Substitutions in a minibinder against UPF0102 protein A2557_08610

The target was UPF0102 protein A2557_08610 from Candidatus Lambdaproteobacteria, possibly a single domain of it.

Target sequence: MGLFSKPKSTPALELGAVGERAAKKHLKAQGYKILESNYRCSLGELDLVATKGEFLVFVEVKTRTQQDPLLQMTKTKVERLRKLGLFYLEEKGIRDLQPRFDVIAVTKDGAKLGLEHLENAF

Starting binder sequence: MSKKEKKKLKKKLFKELKKEAKKVKKALGSRNKKKAKYIDNFLQMVIDYIEDGDLSAESMERIKDFFIKNIGLQLERALRRQRRKKGKKKKKR

Here is the predicted structure of the unmutated complex.
């Protein structure tokens, strides 16, 4: 039992999960309804998809510790997310919501989490 | 539709999209910088999708109409808000 029951997670996997949980909690507290977590299709992956008011919001979640630099959005990544967002709208037949891309940056500082929500980031 | 015809259609559509975005941003005025920024981001989203997609002419036209409708709603909401702020001036009774 104990010999095979504890696969070891890496710090990066645990940090990513912490960041995504924090982002979802933040969005719910701010009145968003979450429609998708880790949406995947042939074109790529969307971290979170949510609605609030007239907006359909695609949220990219970025996490780091204070020791690690925050990964920046490359031009190529932004272009791919934009295409994936419009593909999502067409595939779901969504015609009455305004698409928007947000970034939620989560910073782990020991037991503390910092969060910055950048609406309409790109 | 041939590659040449698609390229010509994309060029025409990009001109139309940019013209409508500029028109709406001008009507919004300098007080609506957040909405102007949203329109620029949305415009680039549409351009990126049409440019790299293997879309039919019908799909490209549908996406253009979606964009124009949405930025028109942004303008309408901004104008509605301006009317409400003007209507909040006090009246004596």
């Amino acid at each position: 039992m104990g010999l095979f029951s504890k696969p070891k997670s890496t710090p990066a996997l645990e940090l990513g999960a912490v960041g995504e949980r924090a982002a979802k909690k933040h969005l719910k507290a701010q009145g968003y309804k979450i429609l998708e977590s880790n949406y995947r299709c042939s074109l790529g992956e969307l971290d979170l998809v949510a609605t609030k008011g007239e907006f359909l919001v695609f949220v990219e979640v970025k996490t780091r510790t204070q020791q690690d630099p925050l990964l920046q959005m490359t031009k190529t990544k932004v272009e791919r997310l934009r295409k994936l967002g419009l593909f999502y709208l067409e595939e779901k037949g969504i015609r009455d919501l305004q698409p928007r891309f947000d970034v939620i940056a989560v910073t782990k500082d020991g037991a503390k989490l910092g969060l910055e929500h950048l609406e309409n980031a790109f | 539709m041939s590659k040449k015809e698609k390229k010509k259609l994309k060029k025409k559509l990009f001109k139309e999209l940019k013209k409508e975005a500029k028109k709406v941003k001008k009507a919004l005025g300098s007080r609506n910088k957040k909405k102007a920024k949203y329109i620029d981001n949305f415009l680039q989203m549409v351009i990126d999708y049409i440019e790299d997609g293997d879309l039919s002419a019908e799909s490209m036209e549908r996406i253009k109409d979606f964009f124009i409708k949405n930025i028109g709603l942004q303008l309408e909401r901004a104008l509605r808000r301006q009317r409400r702020k003007k209507g909040k001036k006090k009246k004596k009774r």

Every structure and outcome below was computed, and none was confirmed by experiment.

Design 1. The starting binder, the first parent, received p.Tyr38Gln + p.Asp48Gln. In its second helix, Tyr38 had lain against target Phe55, Gln98, Pro99, Arg100 and Asn120, hydrogen-bonding to the Pro99 backbone, while Asp48 formed a salt bridge with target Arg82. Predicted affinity fell sharply. The binder adopted a different pose, with Gln38 only grazing Arg82 and Gln48 making no lasting contact. Losing the ring's broad packing may have unseated the helix, though neither substitution was tested alone.

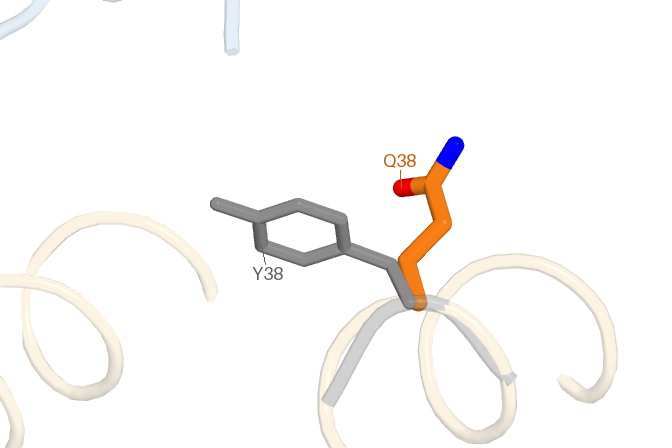
p.Tyr38Gln with the old binder laid onto the new pose: old side chains are gray, new ones orange and target residues blue, though none is near enough to appear here. In every panel, a dashed line is a polar contact in that particular model; only those that persist from model to model count as bonds in the text.

Design 2. In p.Asn41Glu + p.Gln74Leu, the second-helix Asn41 had hydrogen-bonded to target Asn120, including its backbone, and rested on Phe122. Gln74, in the third helix, had brushed target Glu54 and Gln98. Predicted affinity dropped steeply, and no reliable pose emerged. Glutamate is longer than asparagine and cannot donate hydrogen bonds, which plausibly spoiled the pairing with Asn120.

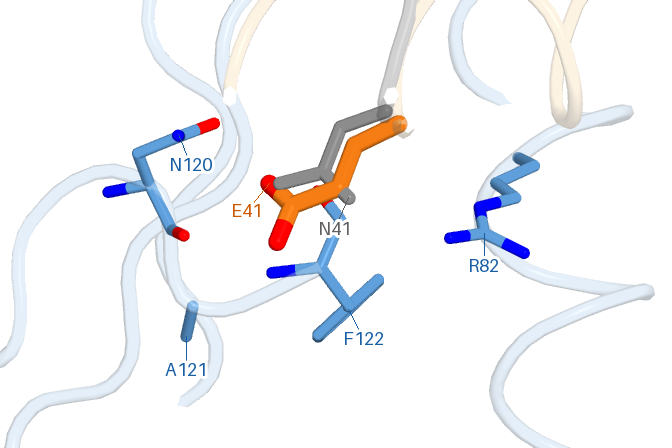
p.Asn41Glu laid onto the parent's pose, with target Arg82, Asn120, Ala121 and Phe122.

Design 3. The pair p.Asn41Leu + p.Gln44Val replaced the same asparagine and a glutamine that leaned on target Arg82. The result was a large fall in predicted affinity, with the binder's placement uncertain. Leucine resembles asparagine in size but has no polar group, so lost hydrogen bonding was a likely cause; Val44 may also have contributed.

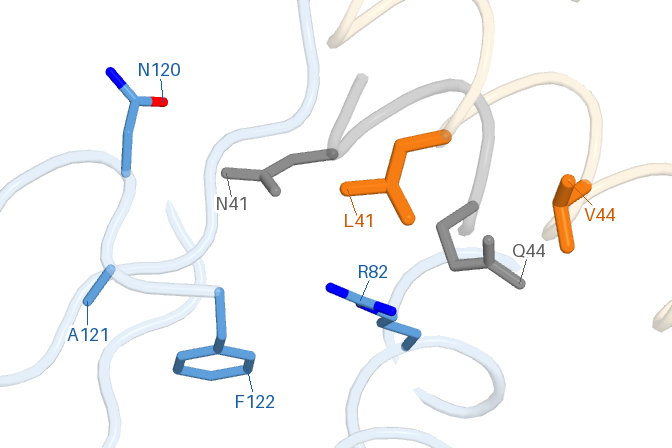
p.Asn41Leu + p.Gln44Val with target Arg82, Asn120, Ala121 and Phe122.

Design 4. With p.Tyr38Leu + p.Gln44Glu, the tyrosine on the target's strands changed along with the glutamine beside target Arg82. Predicted affinity rose, and this design became the parent. Leu38 kept target Phe55, Gln98, Arg100 and Asn120 but gave up Pro99, so neither the ring nor its hydrogen bond was essential. Glu44 still lay against Arg82. A compact nonpolar side chain at 38 or a favorable charge at 44 could have explained the gain.

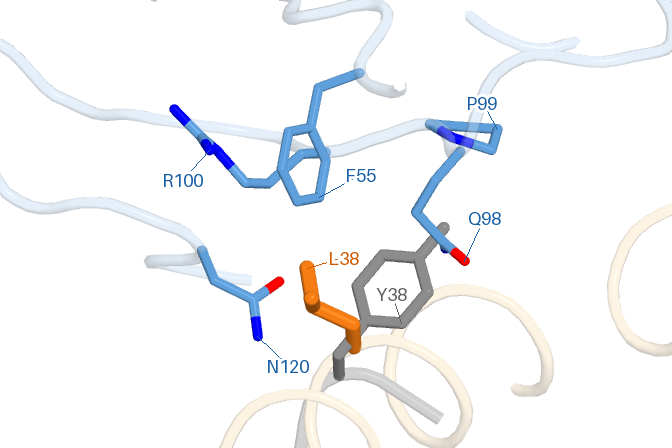
p.Tyr38Leu with target Phe55, Gln98, Pro99, Arg100 and Asn120.

Design 5. The substitution p.Glu76Asp shortened a third-helix residue that had no lasting target contact. Predicted affinity fell. Asp76 also stayed clear of the target, so contacts offered no explanation. Aspartate suits helices less well than glutamate and may have destabilized this one.

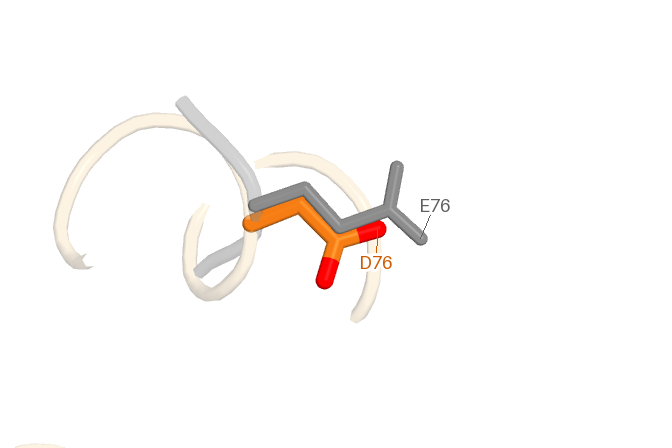
p.Glu76Asp, with no target residue near enough to draw.

Design 6. Two third-helix side chains shrank in p.Ile63Val + p.Phe66Leu. In the parent, Ile63 had skimmed target Glu90, and Phe66 had covered target Leu86 and Arg95. A rise in predicted affinity made this the new parent. Val63 now met both Leu86 and Glu90, while Leu66 retained only Arg95. The smaller pair perhaps let the helix settle closer, but their contributions were not separated.

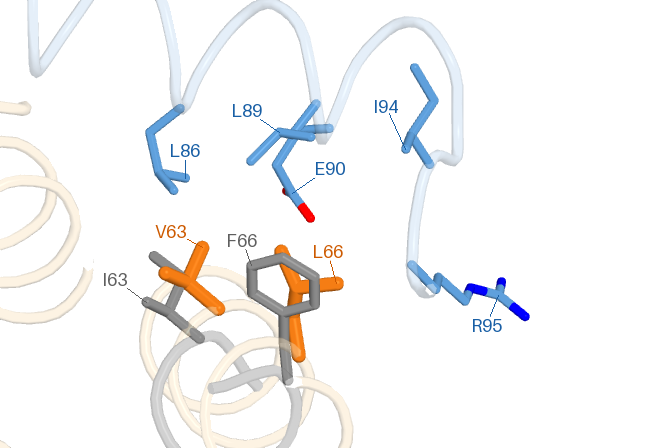
p.Ile63Val + p.Phe66Leu with target Leu86, Leu89, Glu90, Ile94 and Arg95.

Design 7. Next came p.Met45Phe + p.Arg77Met. Met45, in the second helix, had nestled among target Arg82, Gly85, Leu86, Pro99 and Phe101. Arg77, in the third, had touched target Glu54 and hydrogen-bonded to the Asp96 backbone. Predicted affinity plunged, leaving no dependable pose. A rigid ring may not have fitted the hollow that flexible methionine filled, and Met77 could not replace arginine's hydrogen bond.

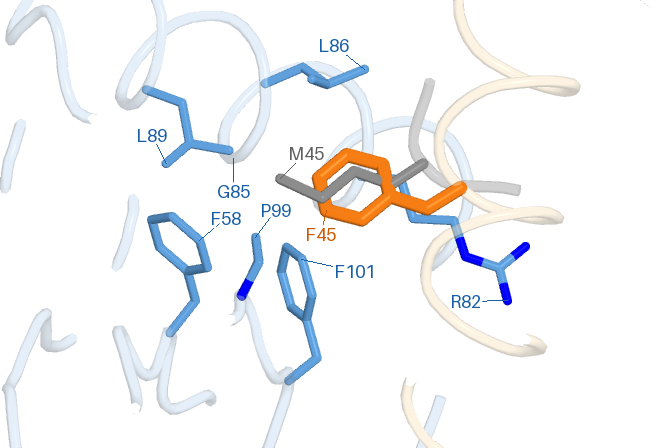
p.Met45Phe with target Phe58, Arg82, Gly85, Leu86, Leu89, Pro99 and Phe101.

Design 8. Before p.Phe42Tyr + p.Gln74Tyr, Phe42 had rested on target Pro99, while Gln74 touched target Gln98 and hydrogen-bonded to the Asp96 backbone. Predicted affinity fell a long way. Tyr42 reached Gln98 and Pro99, and Tyr74 reached target Glu54 and Phe55, but the pose shifted. Binder Leu38, Glu44 and Asp52 lost target Gln98, Arg82 and Lys83, respectively. The added bulk apparently won local contacts at the expense of the overall fit.

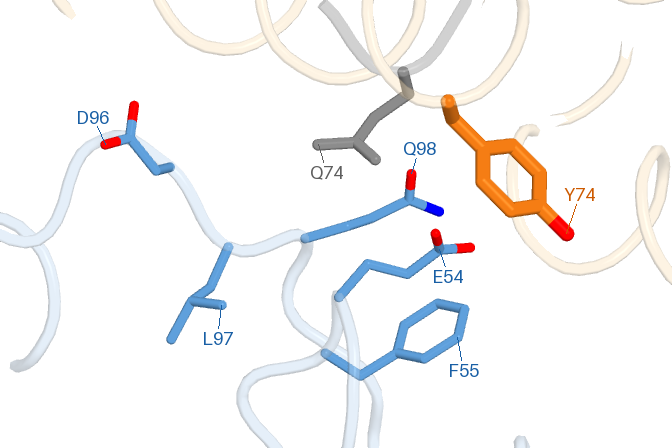
p.Gln74Tyr with target Glu54, Phe55, Asp96, Leu97 and Gln98.

Design 9. In p.Ile39Val + p.Val63Leu, the second-helix Ile39 had only brushed target Gln98, whereas Val63 sat against target Leu86 and Glu90. Predicted affinity was much lower. Both replacements kept those contacts, yet binder Glu44 lost target Arg82 and binder Tyr49 lost target Phe87. Altered packing between the binder's helices might have been responsible, but the contacts explained little.

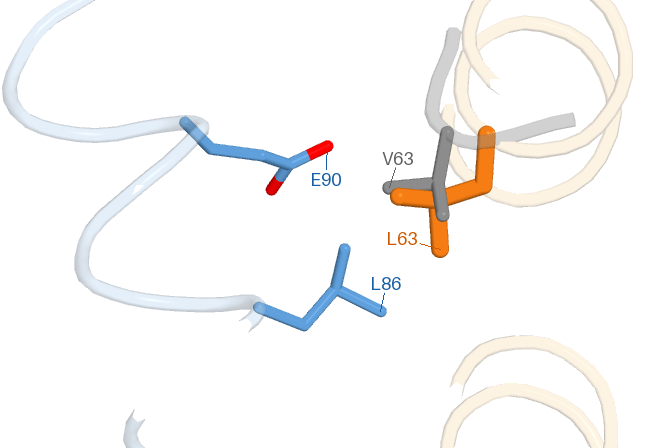
p.Val63Leu with target Leu86 and Glu90.

Design 10. The conservative p.Lys37Arg changed a second-helix residue that just reached target Asn120. Predicted affinity held about steady, and the parent was kept. Arg37 grazed Asn120 and Ala121, suggesting that this peripheral position gained little from a different positive group.

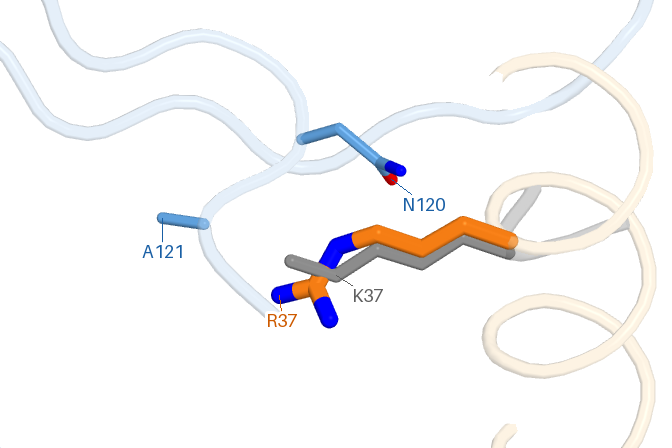
p.Lys37Arg with target Asn120 and Ala121.

Design 11. The single substitution p.Asp48Val removed an aspartate that formed a salt bridge with target Arg82 but also sat near the like-charged target Glu79. Predicted affinity rose, and Val48 was carried forward. It fitted against Glu79, Arg82 and Lys83 on the target helix. Charged side chains have nonpolar stems, and covering these while removing a repulsion probably outweighed the lost salt bridge.

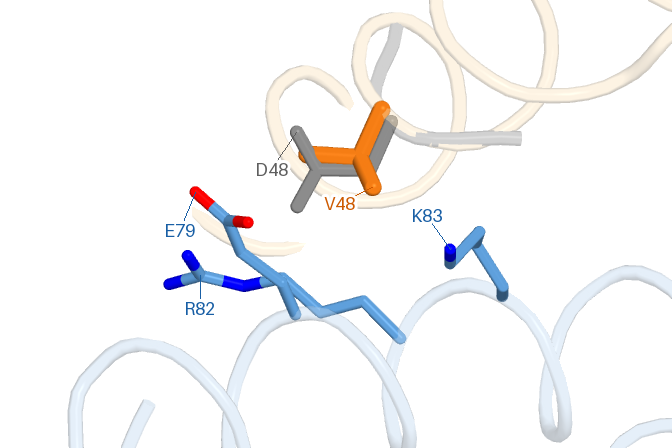
p.Asp48Val with target Glu79, Arg82 and Lys83.

Design 12. With p.Gln74Ala, the binder gave up a side chain that touched target Gln98 and hydrogen-bonded to the Asp96 backbone. Predicted affinity barely moved, so the parent stayed. Ala74 only skimmed Gln98, and binder Leu38 lost its contact there too. Gln74 thus seemed dispensable, making its loss alone an unlikely explanation for designs 2 and 8.

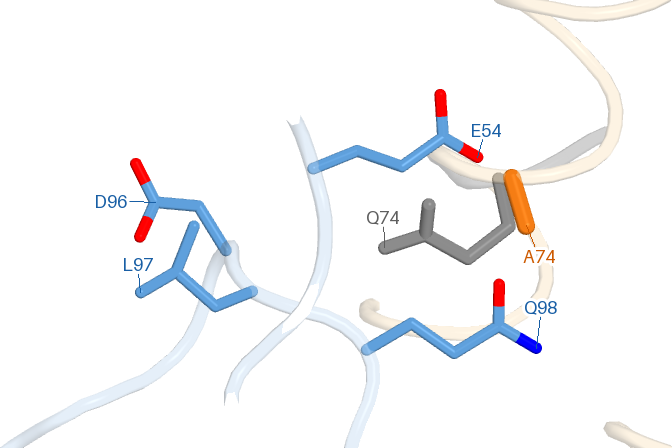
p.Gln74Ala with target Glu54, Asp96, Leu97 and Gln98.

Design 13. The pair p.Val48Ile + p.Asp52Tyr enlarged two second-helix residues. Val48 had covered target Glu79, Arg82 and Lys83, and Asp52 had formed a salt bridge with Lys83 while lying near Glu79. No clear change in predicted affinity followed, and neither substitution was kept. Ile48 matched valine's contacts, while Tyr52 scarcely reached Glu79 and Lys83. Losing an attraction and a repulsion together may have evened out.

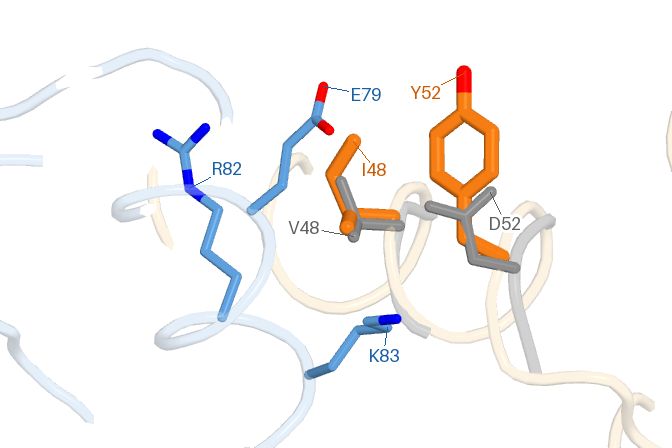
p.Val48Ile + p.Asp52Tyr with target Glu79, Arg82 and Lys83.

Design 14. In p.Met45Glu + p.Arg77His, the methionine had filled its target hollow, by now also touching Leu89, and the arginine had hydrogen-bonded to the backbone of target Asp96. Predicted affinity fell drastically, and the pose became unreliable. Burying a charge among mostly nonpolar residues was probably costly, although, as in design 7, the loss of Arg77 could also have mattered.

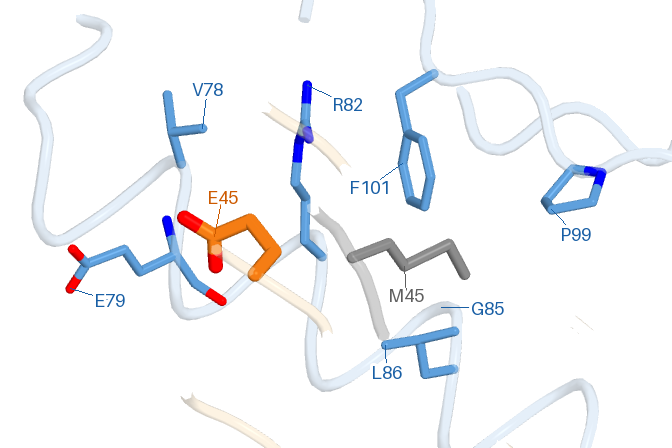
p.Met45Glu with target Val78, Glu79, Arg82, Gly85, Leu86, Pro99 and Phe101.

Design 15. The substitutions p.Asn41Phe + p.Tyr49Gln replaced the asparagine beside target Asn120 and Phe122 and a second-helix tyrosine spanning target Lys83, Leu86 and Phe87. Predicted affinity collapsed, with no trustworthy placement. Phenylalanine could not hydrogen-bond to Asn120, and glutamine offered less nonpolar surface than tyrosine; either could have been enough.

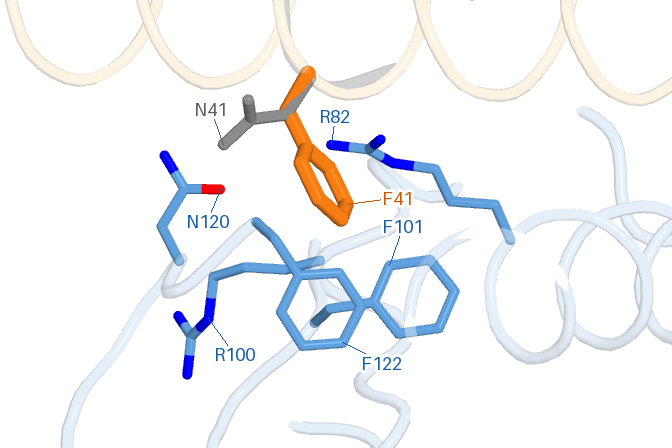
p.Asn41Phe laid onto the parent's pose, with target Arg82, Arg100, Phe101, Asn120 and Phe122.

Design 16. The charge reversal p.Glu44Arg altered a residue lying against target Arg82. Predicted affinity was essentially unchanged, and Glu44 stayed. Arg44 still touched Arg82 despite their like charges. Charge apparently mattered little here, which hinted, without proving, that Leu38 had supplied the gain in design 4.

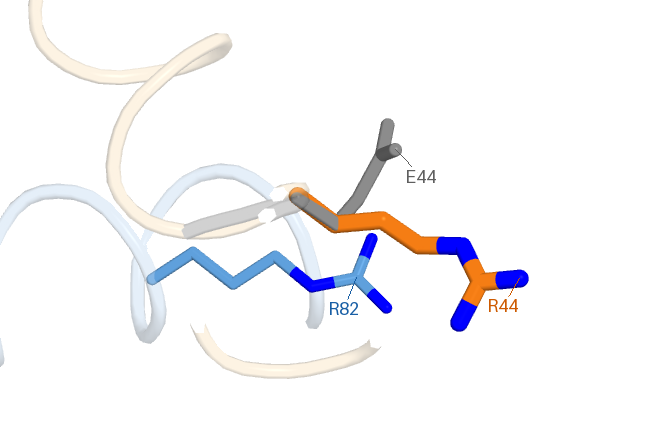
p.Glu44Arg with target Arg82.

Design 17. In p.Ser2Asn + p.Leu75Ala, neither the loop serine nor the third-helix leucine had any lasting target contact. Predicted affinity remained level, and the parent was retained. Both replacements also stayed off the target, which likely explained the tolerance.

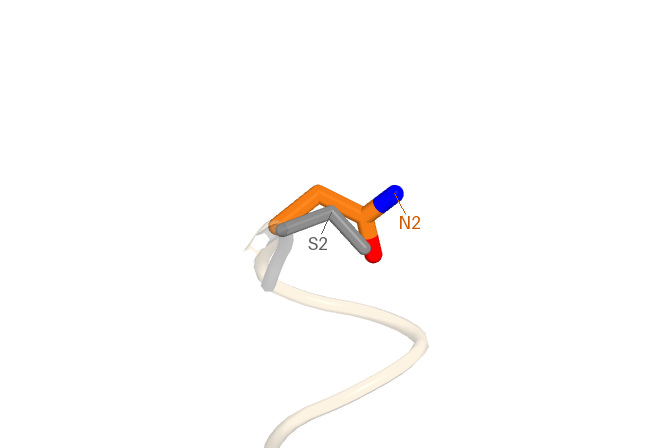
p.Ser2Asn, with no target residue near enough to draw.

Design 18. Two asparagines changed in p.Asn41Leu + p.Asn70Tyr. Asn41 had engaged target Asn120 and Phe122, while Asn70, in the third helix, hydrogen-bonded to the backbone of target Arg95 and Leu97. Predicted affinity fell heavily, and no credible pose was found. Tyrosine was probably too long to reproduce those backbone bonds, but Leu41 had also accompanied a large fall in design 3, so Tyr70's share remained unclear.

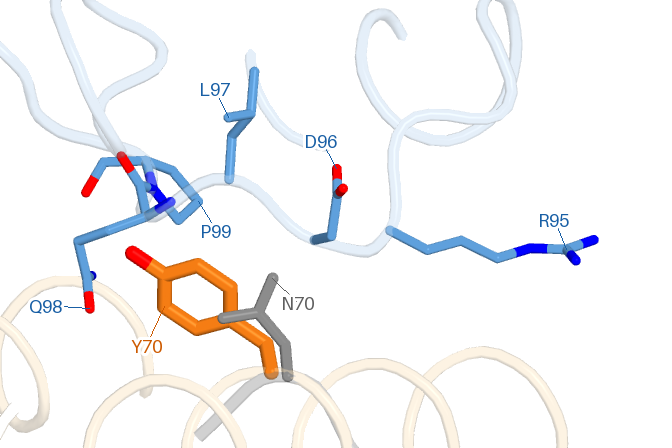
p.Asn70Tyr laid onto the parent's pose, with target Arg95, Asp96, Leu97, Gln98 and Pro99.

Design 11 was the best overall, carrying p.Tyr38Leu + p.Gln44Glu + p.Asp48Val + p.Ile63Val + p.Phe66Leu. Its predicted affinity was far above that of the starting binder, and its interface was modelled with confidence.

Final binder sequence: MSKKEKKKLKKKLFKELKKEAKKVKKALGSRNKKKAKLIDNFLEMVIVYIEDGDLSAESMERVKDLFIKNIGLQLERALRRQRRKKGKKKKKR

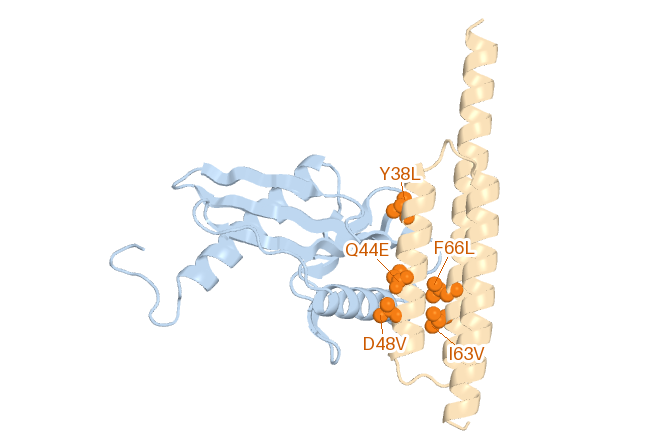
The final complex, with the target pale blue, the binder pale orange and side chains that differ from the start as orange spheres.

The predictions favored a binder whose second helix carried the interface: flexible, nonpolar Met45 in the target hollow around Gly85, Leu86, Pro99 and Phe101, and small, polar Asn41 bonded to target Asn120. Every design replacing either lost its pose, though always with a second substitution present. Around them, the favored residues were nonpolar or aromatic: Leu38 on the target's strands, Phe42 on target Pro99, and a branched residue at 48 and Tyr49 on the target helix. In the third helix, the predictions preferred the compact Val63 and Leu66 pair, with Asn70 and Arg77 retained as hydrogen-bond donors to the backbone of the target's Arg95 to Leu97 loop. Binder positions 37, 44 and 74 each tolerated a substitution. The predictions argued against aspartate at 48 or 76 and, on the evidence of paired substitutions, against charge or a ring at 45, glutamine at 38, leucine at 63 and added bulk at 42 and 74.